Q: A tyrosine, followed closely by two leucines, marks this site on a DNA primase from Mucilaginibacter, possibly a single domain of the enzyme. The binder is a nanobody.

Target sequence: MSSINTNVSSVQINADLVKIVSGYVLLQESRNVLKGNCPFHQDNAASFMVAPAKNIFKCFGCGKEGGPVEFMVLIKNRNITKIQ

Starting nanobody: QVQLQESGGGLVQAGGSLRLSCAASGNIYEILSYGWYRQAPGKERELVAGITILGRTNYADSVKGRFTISRDNAKNTVYLQMNSLKPEDTAVYYCAVLAFLRDNPYEPRQYWGQGTQVTVSS

Folding the sequences together gives this model.
Amino acid sequence: MSSINTNVSSVQINADLVKIVSGYVLLQESRNVLKGNCPFHQDNAASFMVAPAKNIFKCFGCGKEGGPVEFMVLIKNRNITKIQ
Amino acid sequence: QVQLQESGGGLVQAGGSLRLSCAASGNIYEILSYGWYRQAPGKERELVAGITILGRTNYADSVKGRFTISRDNAKNTVYLQMNSLKPEDTAVYYCAVLAFLRDNPYEPRQYWGQGTQVTVSS
């Protein structure tokens, strides 16, 4: 197949942040954003926000923010710390 | 659109059990999470239990150890097993779904059921 056809899935390496985050954080719709408890600090105030249209997250409790790559780095480091 | 069909509510004596079910149907591309919420008269709606697509669960402190959420992805259905029920569990229970629709797979929406009454008598 042409390089265009077979590599559409590799273009999706810039993955949808909301889909990634929703596996780790229970998100709830609020206006034009999604909110949930931050997975990077102890949060009971739903301080973690995902903006699907901008493909970014931000926690207003701990200040962590970024896109899909940043989230994956942070969540994997959290899991390593938890194991230790 | 998305249709949520709740079942399993009713009247039960304290110490008893109920199992709530909620089946989602419609133009669904992908369900990201399910939640059960409850609202007692004069109180705000609160999260009781939630489950993500990776199977991570969240519970309100007041129900931990007594309630169990589970999902059946083949049936697009979420369950809430409620054991050791107390009069304080009396409320209308709502199913919620966060999902992408087939006609907008880029921005998920949250959909709510009509609610099912759970009444726990002492």

How should I read the comparisons?

A: Structures and effects on binding all come from computation, with nothing measured. Each candidate adds mutations to the reference, the best design so far. Numbering is sequential along each chain, not by an antibody scheme.

Q: What does G50->M + R56->T do in CDR2?

A: G50 grazes target L26, and R56 rests against target Y24. The candidate ranks far lower, with no reliable binding pose. Methionine may crowd L26, though either mutation could be responsible.

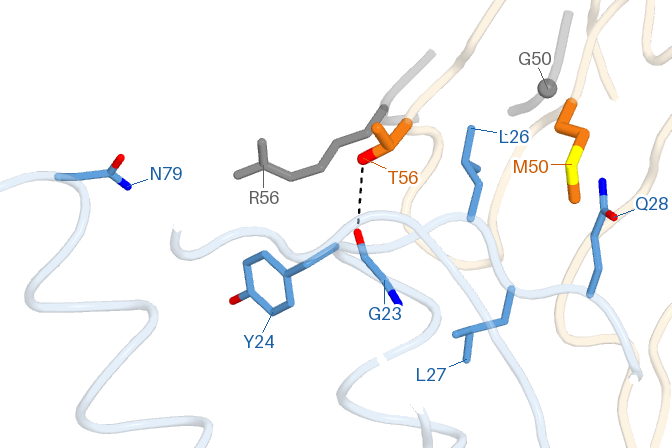
G50->M + R56->T near target Y24 and L26, with old side chains gray, new ones orange and target residues blue. The close-ups each come from a single predicted structure, whose polar contacts are dashed; only those that persist from model to model count as bonds in the text.

Q: And S33->P + R56->E?

A: S33 in CDR1 brushes target L26 and L27, while R56 meets target Y24. Binding is predicted to be much weaker, and the pose is uncertain. Proline may distort the loop, or glutamate may suit the aromatic neighbor poorly.

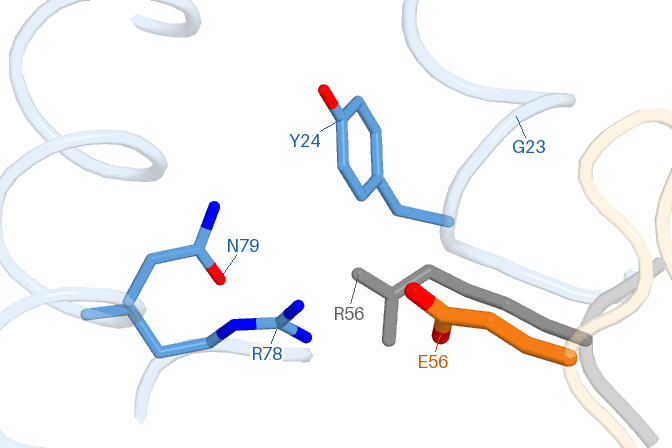
R56->E beside target G23, Y24, R78 and N79.

Q: What about E30->Q + L98->K?

A: E30 forms a salt bridge with target K19, and L98 in CDR3 lies against target L27. The pair is predicted to be very harmful. No dependable pose emerges, but losing a charge pair while putting a charge beside leucine could explain it.

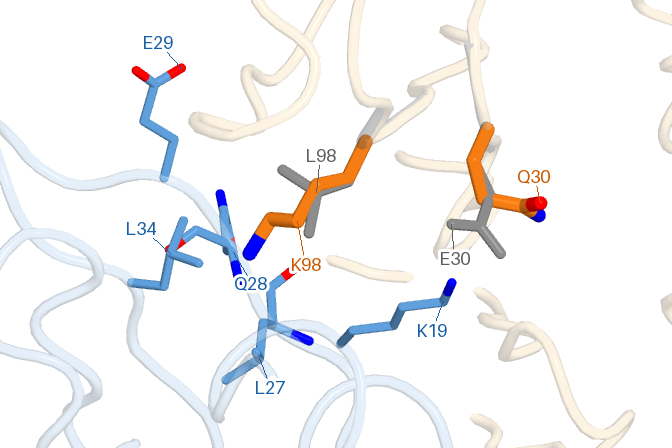
E30->Q + L98->K overlaid on the reference pose, near target K19 and L27.

Q: How does L98->W + E107->I fare?

A: L98 contacts target L27, and E107 only skims target A53. It ranks far lower and has no trustworthy placement. Tryptophan may be too bulky, although its effect cannot be separated from the isoleucine's.

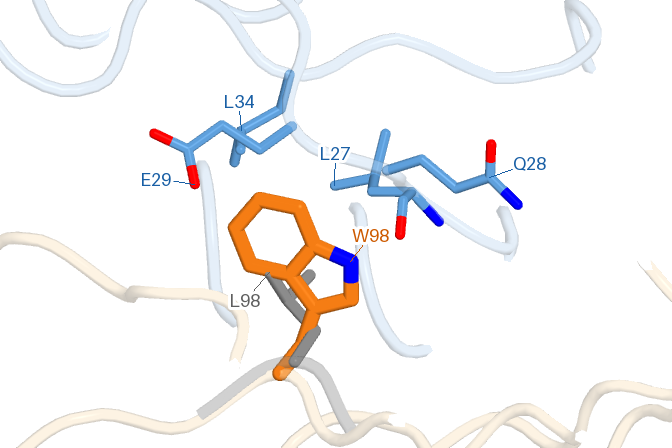
L98->W among target L27, Q28, E29 and L34.

Q: What happens with S33->R + G50->S?

A: Both original residues lightly touch target L26, and S33 also reaches L27. The candidate is predicted to bind much more weakly, without a settled pose. Perhaps a long, charged arginine fits badly against these leucines, or position 50 lacks room.

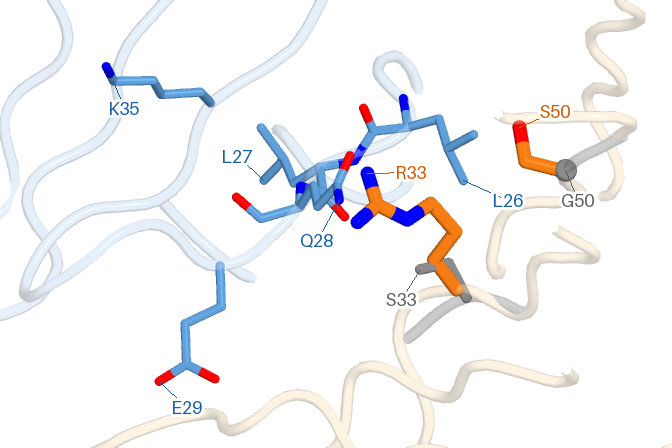
S33->R + G50->S overlaid on the reference pose, near target L26 and L27.

Q: And N58->Y + Q110->E?

A: N58 sits against target L26. Q110 contacts target Q28 and E29, hydrogen bonding to E29 through both backbone and side chain. This candidate ranks lower. Y58 keeps the L26 contact and adds a hydrogen bond to the target Y24 backbone. E110 retains only its backbone bond and brings negative charge close to target E29, the likelier source of trouble.

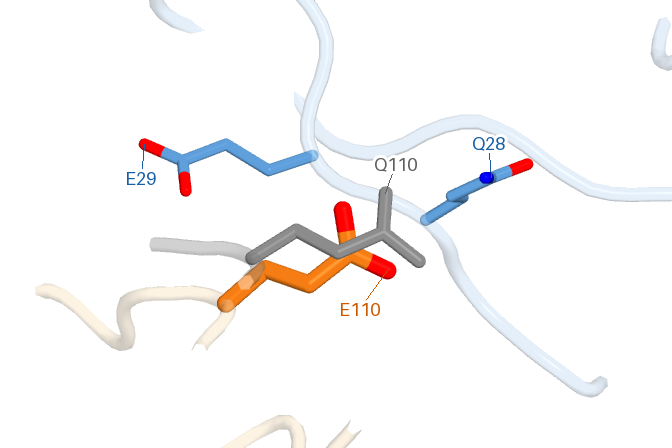
Q110->E beside target Q28 and E29.

Q: What comes of G50->L + R56->I?

A: G50 is just within reach of target L26, and R56 leans on target Y24. Predicted binding is much weaker, with no credible pose. Crowding at 50 is again plausible, but isoleucine's part is unresolved.

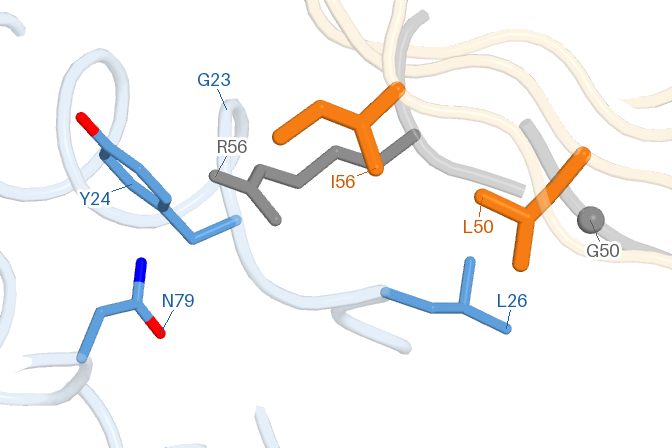
G50->L + R56->I near target G23, Y24 and L26.

Q: What about G50->A + I51->L?

A: Each original residue makes glancing contact with target L26. The candidate ranks lower. A50 now presses against L26, while L51 has no lasting target contact. Even a methyl group may be unwelcome, or leucine may shift the strand.

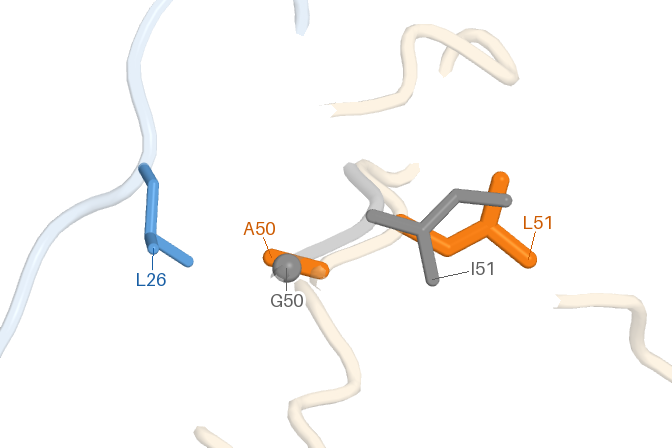
G50->A + I51->L next to target L26.

Q: How about L98->T + Q110->P?

A: L98 covers target L27, and Q110 holds target Q28 and E29. The mutations are predicted to be very harmful, and the binder cannot be placed with confidence. Threonine offers less nonpolar surface, and proline lacks both glutamine's amide and a backbone NH, so both contacts may suffer.

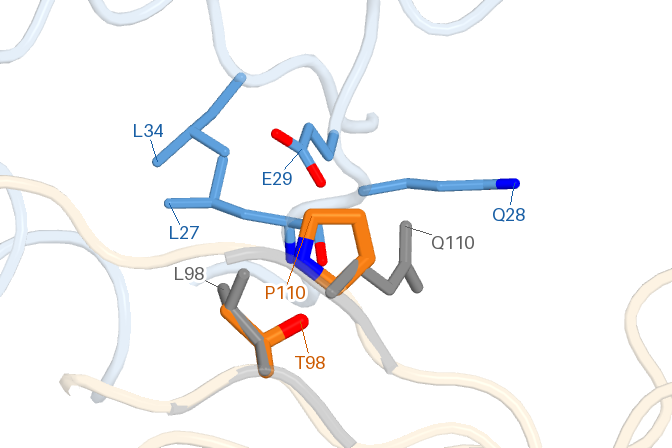
L98->T + Q110->P overlaid on the reference pose, near target L27, Q28 and E29.

Q: And G50->T + L98->I?

A: G50 and L98 face target L26 and L27 respectively, the glycine only lightly. The candidate ranks far lower, its pose unresolved. Both replacements branch close to the backbone, which may fit poorly here.

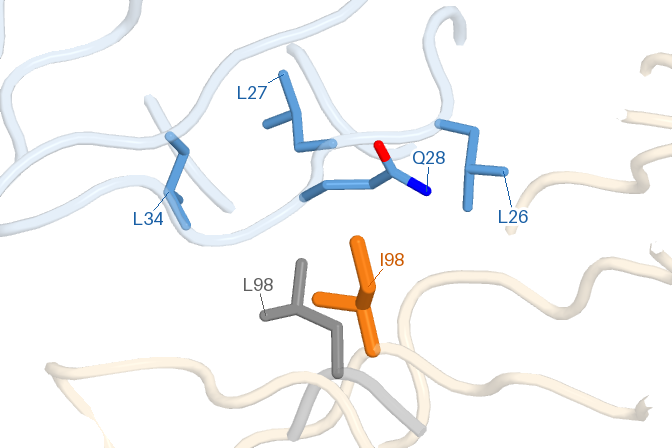
L98->I near target L26, L27, Q28 and L34.

Q: What does S33->N + E107->M do?

A: S33 has marginal contact with target L26 and L27, as E107 does with target A53. The candidate is predicted to bind more tightly and becomes the reference. N33 settles against target L26 and hydrogen bonds to the L27 backbone, while M107 reaches target N32 and P52. Elsewhere, binder I53 gains contact and a backbone hydrogen bond with target S22, and binder P108 meets target L34. Both mutations plausibly fill out loose contacts, so neither gets sole credit.

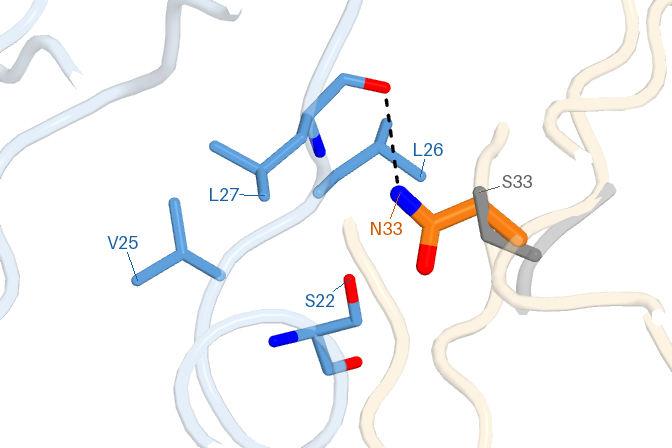
S33->N beside target S22, V25, L26 and L27.

Q: What about E30->R + F100->Y?

A: E30 pairs with target K19, and F100 rests on target V18. Against the new reference, this ranks lower. Y100 hydrogen bonds to target D16, but R30 puts positive charge near K19, and both position 100 and binder P108 lose their hold on V18. One new hydrogen bond apparently cannot repay those costs.

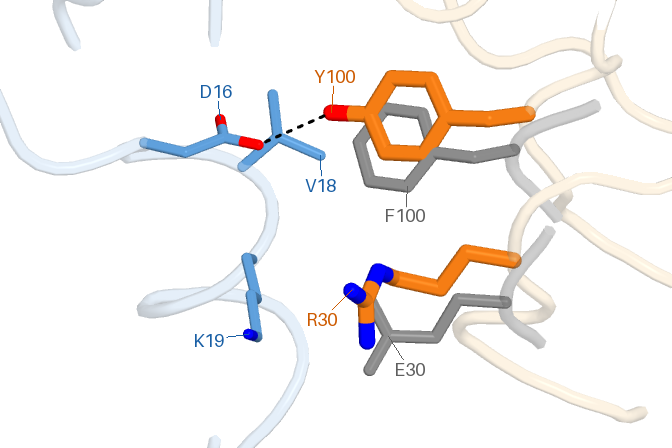
E30->R + F100->Y near target D16, V18 and K19.

Q: And R56->I + N58->Y?

A: R56 contacts target Y24, while N58 now only grazes target L26. The pair is predicted to be helpful and is carried forward. I56 lies against Y24, and Y58 covers L26 while hydrogen bonding to the Y24 backbone. Nonpolar surface probably suits this patch. Both mutations appeared in lower-ranking candidates, which casts suspicion on their partners there, G50->L and Q110->E, though the reference has since changed.

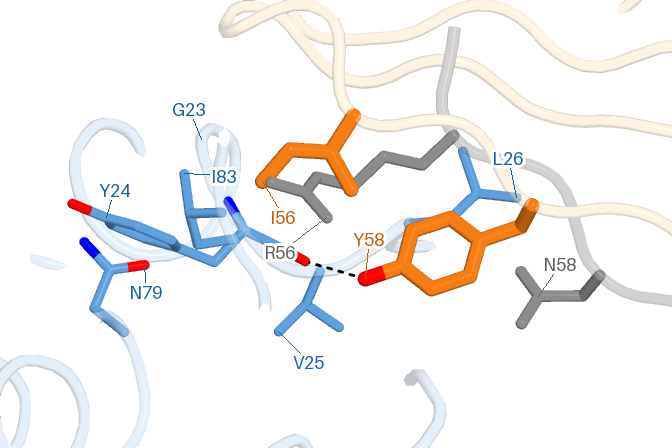
R56->I + N58->Y around target Y24, V25 and L26.

Q: How does Y106->E + R109->T compare?

A: Y106 skims target P52, and R109 makes a salt bridge with target E29. Binding is predicted to be weaker. E106 still just brushes P52, T109 hardly reaches E29, and binder L47 loses contact with target L26. The missing salt bridge is the simplest explanation.

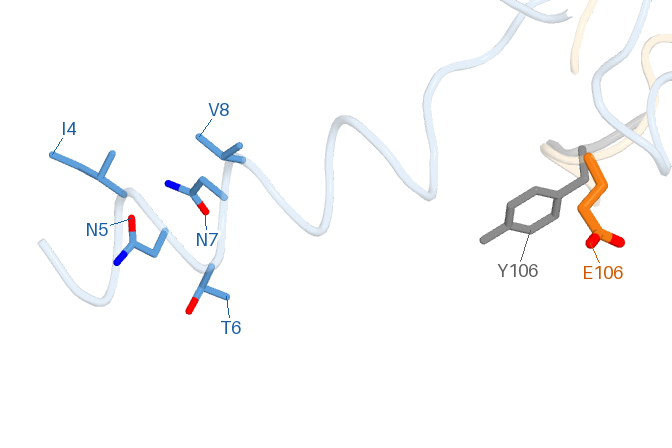
Y106->E near target residues I4 through V8.

Q: What happens with I53->S + D103->G?

A: I53 lies against target S22 and shares a backbone hydrogen bond with it, while D103 has no persistent target contact. The candidate ranks higher and becomes the reference. S53 keeps that bond and adds hydrogen bonds to the backbone of target S22 and G23. Binder T52 gains contact with target V25, and F100 with target K19. Binder E30 keeps its salt bridge but nestles less against K19, and N33 loses its hydrogen bond to target L27. Serine probably suits the exposed helix backbone. G103 still makes no stable contact, so the contacts cannot explain any part it plays.

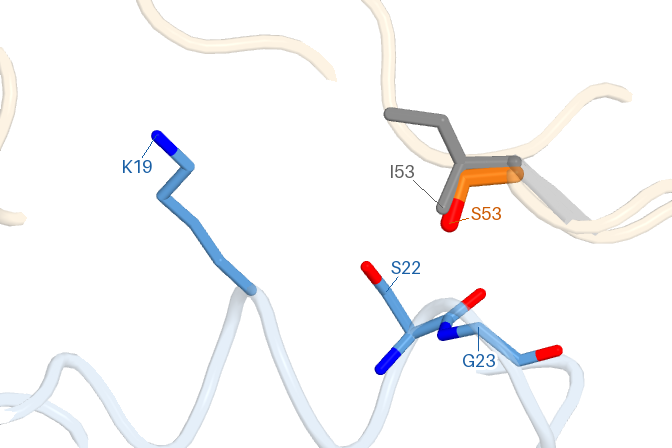
I53->S beside target K19, S22 and G23.

Q: And T52->Y + S53->T?

A: T52 touches target G23 and V25 and hydrogen bonds to the G23 backbone, while S53 bonds to target S22 and G23. This ranks far lower. Y52 spreads over target Y24, V25 and L26 but loses the G23 bond. T53 keeps its side-chain bonds but not the backbone pairing with S22. Although binder N33 regains its bond to target L27, I56 and Y58 lose their interactions with target Y24. The large ring probably displaces its neighbors.

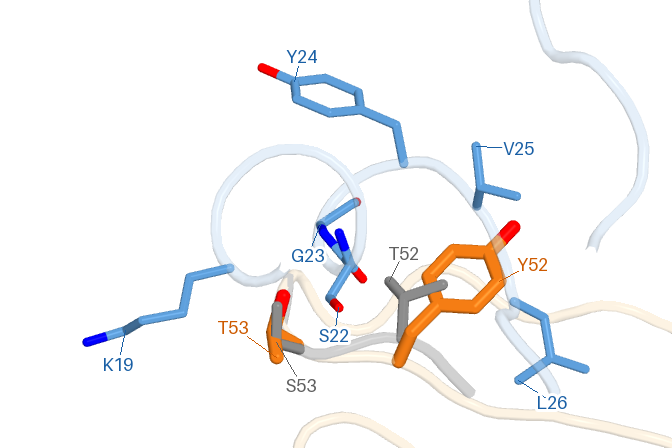
T52->Y + S53->T along target S22, G23, Y24, V25 and L26.

Q: Which design is best overall?

A: The one carrying S33->N + I53->S + R56->I + N58->Y + D103->G + E107->M. It ranks far higher than the start, with a confidently predicted interface.

Final sequence: QVQLQESGGGLVQAGGSLRLSCAASGNIYEILNYGWYRQAPGKERELVAGITSLGITYYADSVKGRFTISRDNAKNTVYLQMNSLKPEDTAVYYCAVLAFLRGNPYMPRQYWGQGTQVTVSS

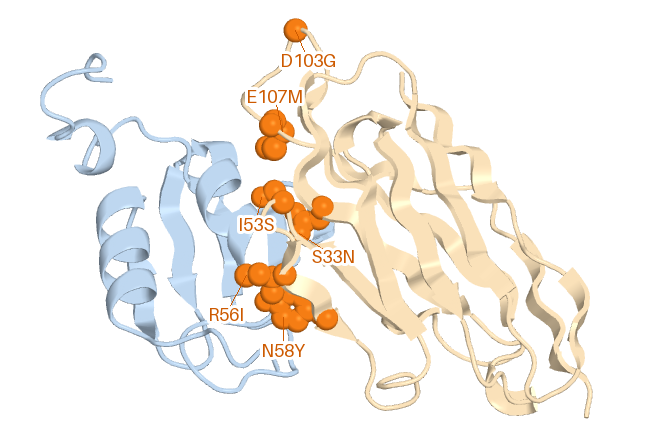
The final complex, with the target pale blue, the binder pale orange and side chains that differ from the start as orange spheres.

Q: What does this target want from a binder?

A: The predictions favor nonpolar cover for its tyrosine and leucines: binder L54 and I56 on target Y24, L47 and Y58 on target L26, and L98 on target L27 and L34. Binder F100 and P108 cover target V18, and M107 reaches target P52.

They also favor polar groups in specific places: small T52 and S53 at the backbone of target S22 and G23, N33 beside target L26, and Y37 and Q110 at target Q28 and E29. Opposite charges should stay paired, binder E30 with target K19 and binder R109 with target E29.

They disfavor like charges beside those two target residues, bulk at binder position 52, and replacing G50 or L98, where every substitution tried belongs to a lower-ranking candidate. Because all mutations come in pairs, each single-position preference remains an inference.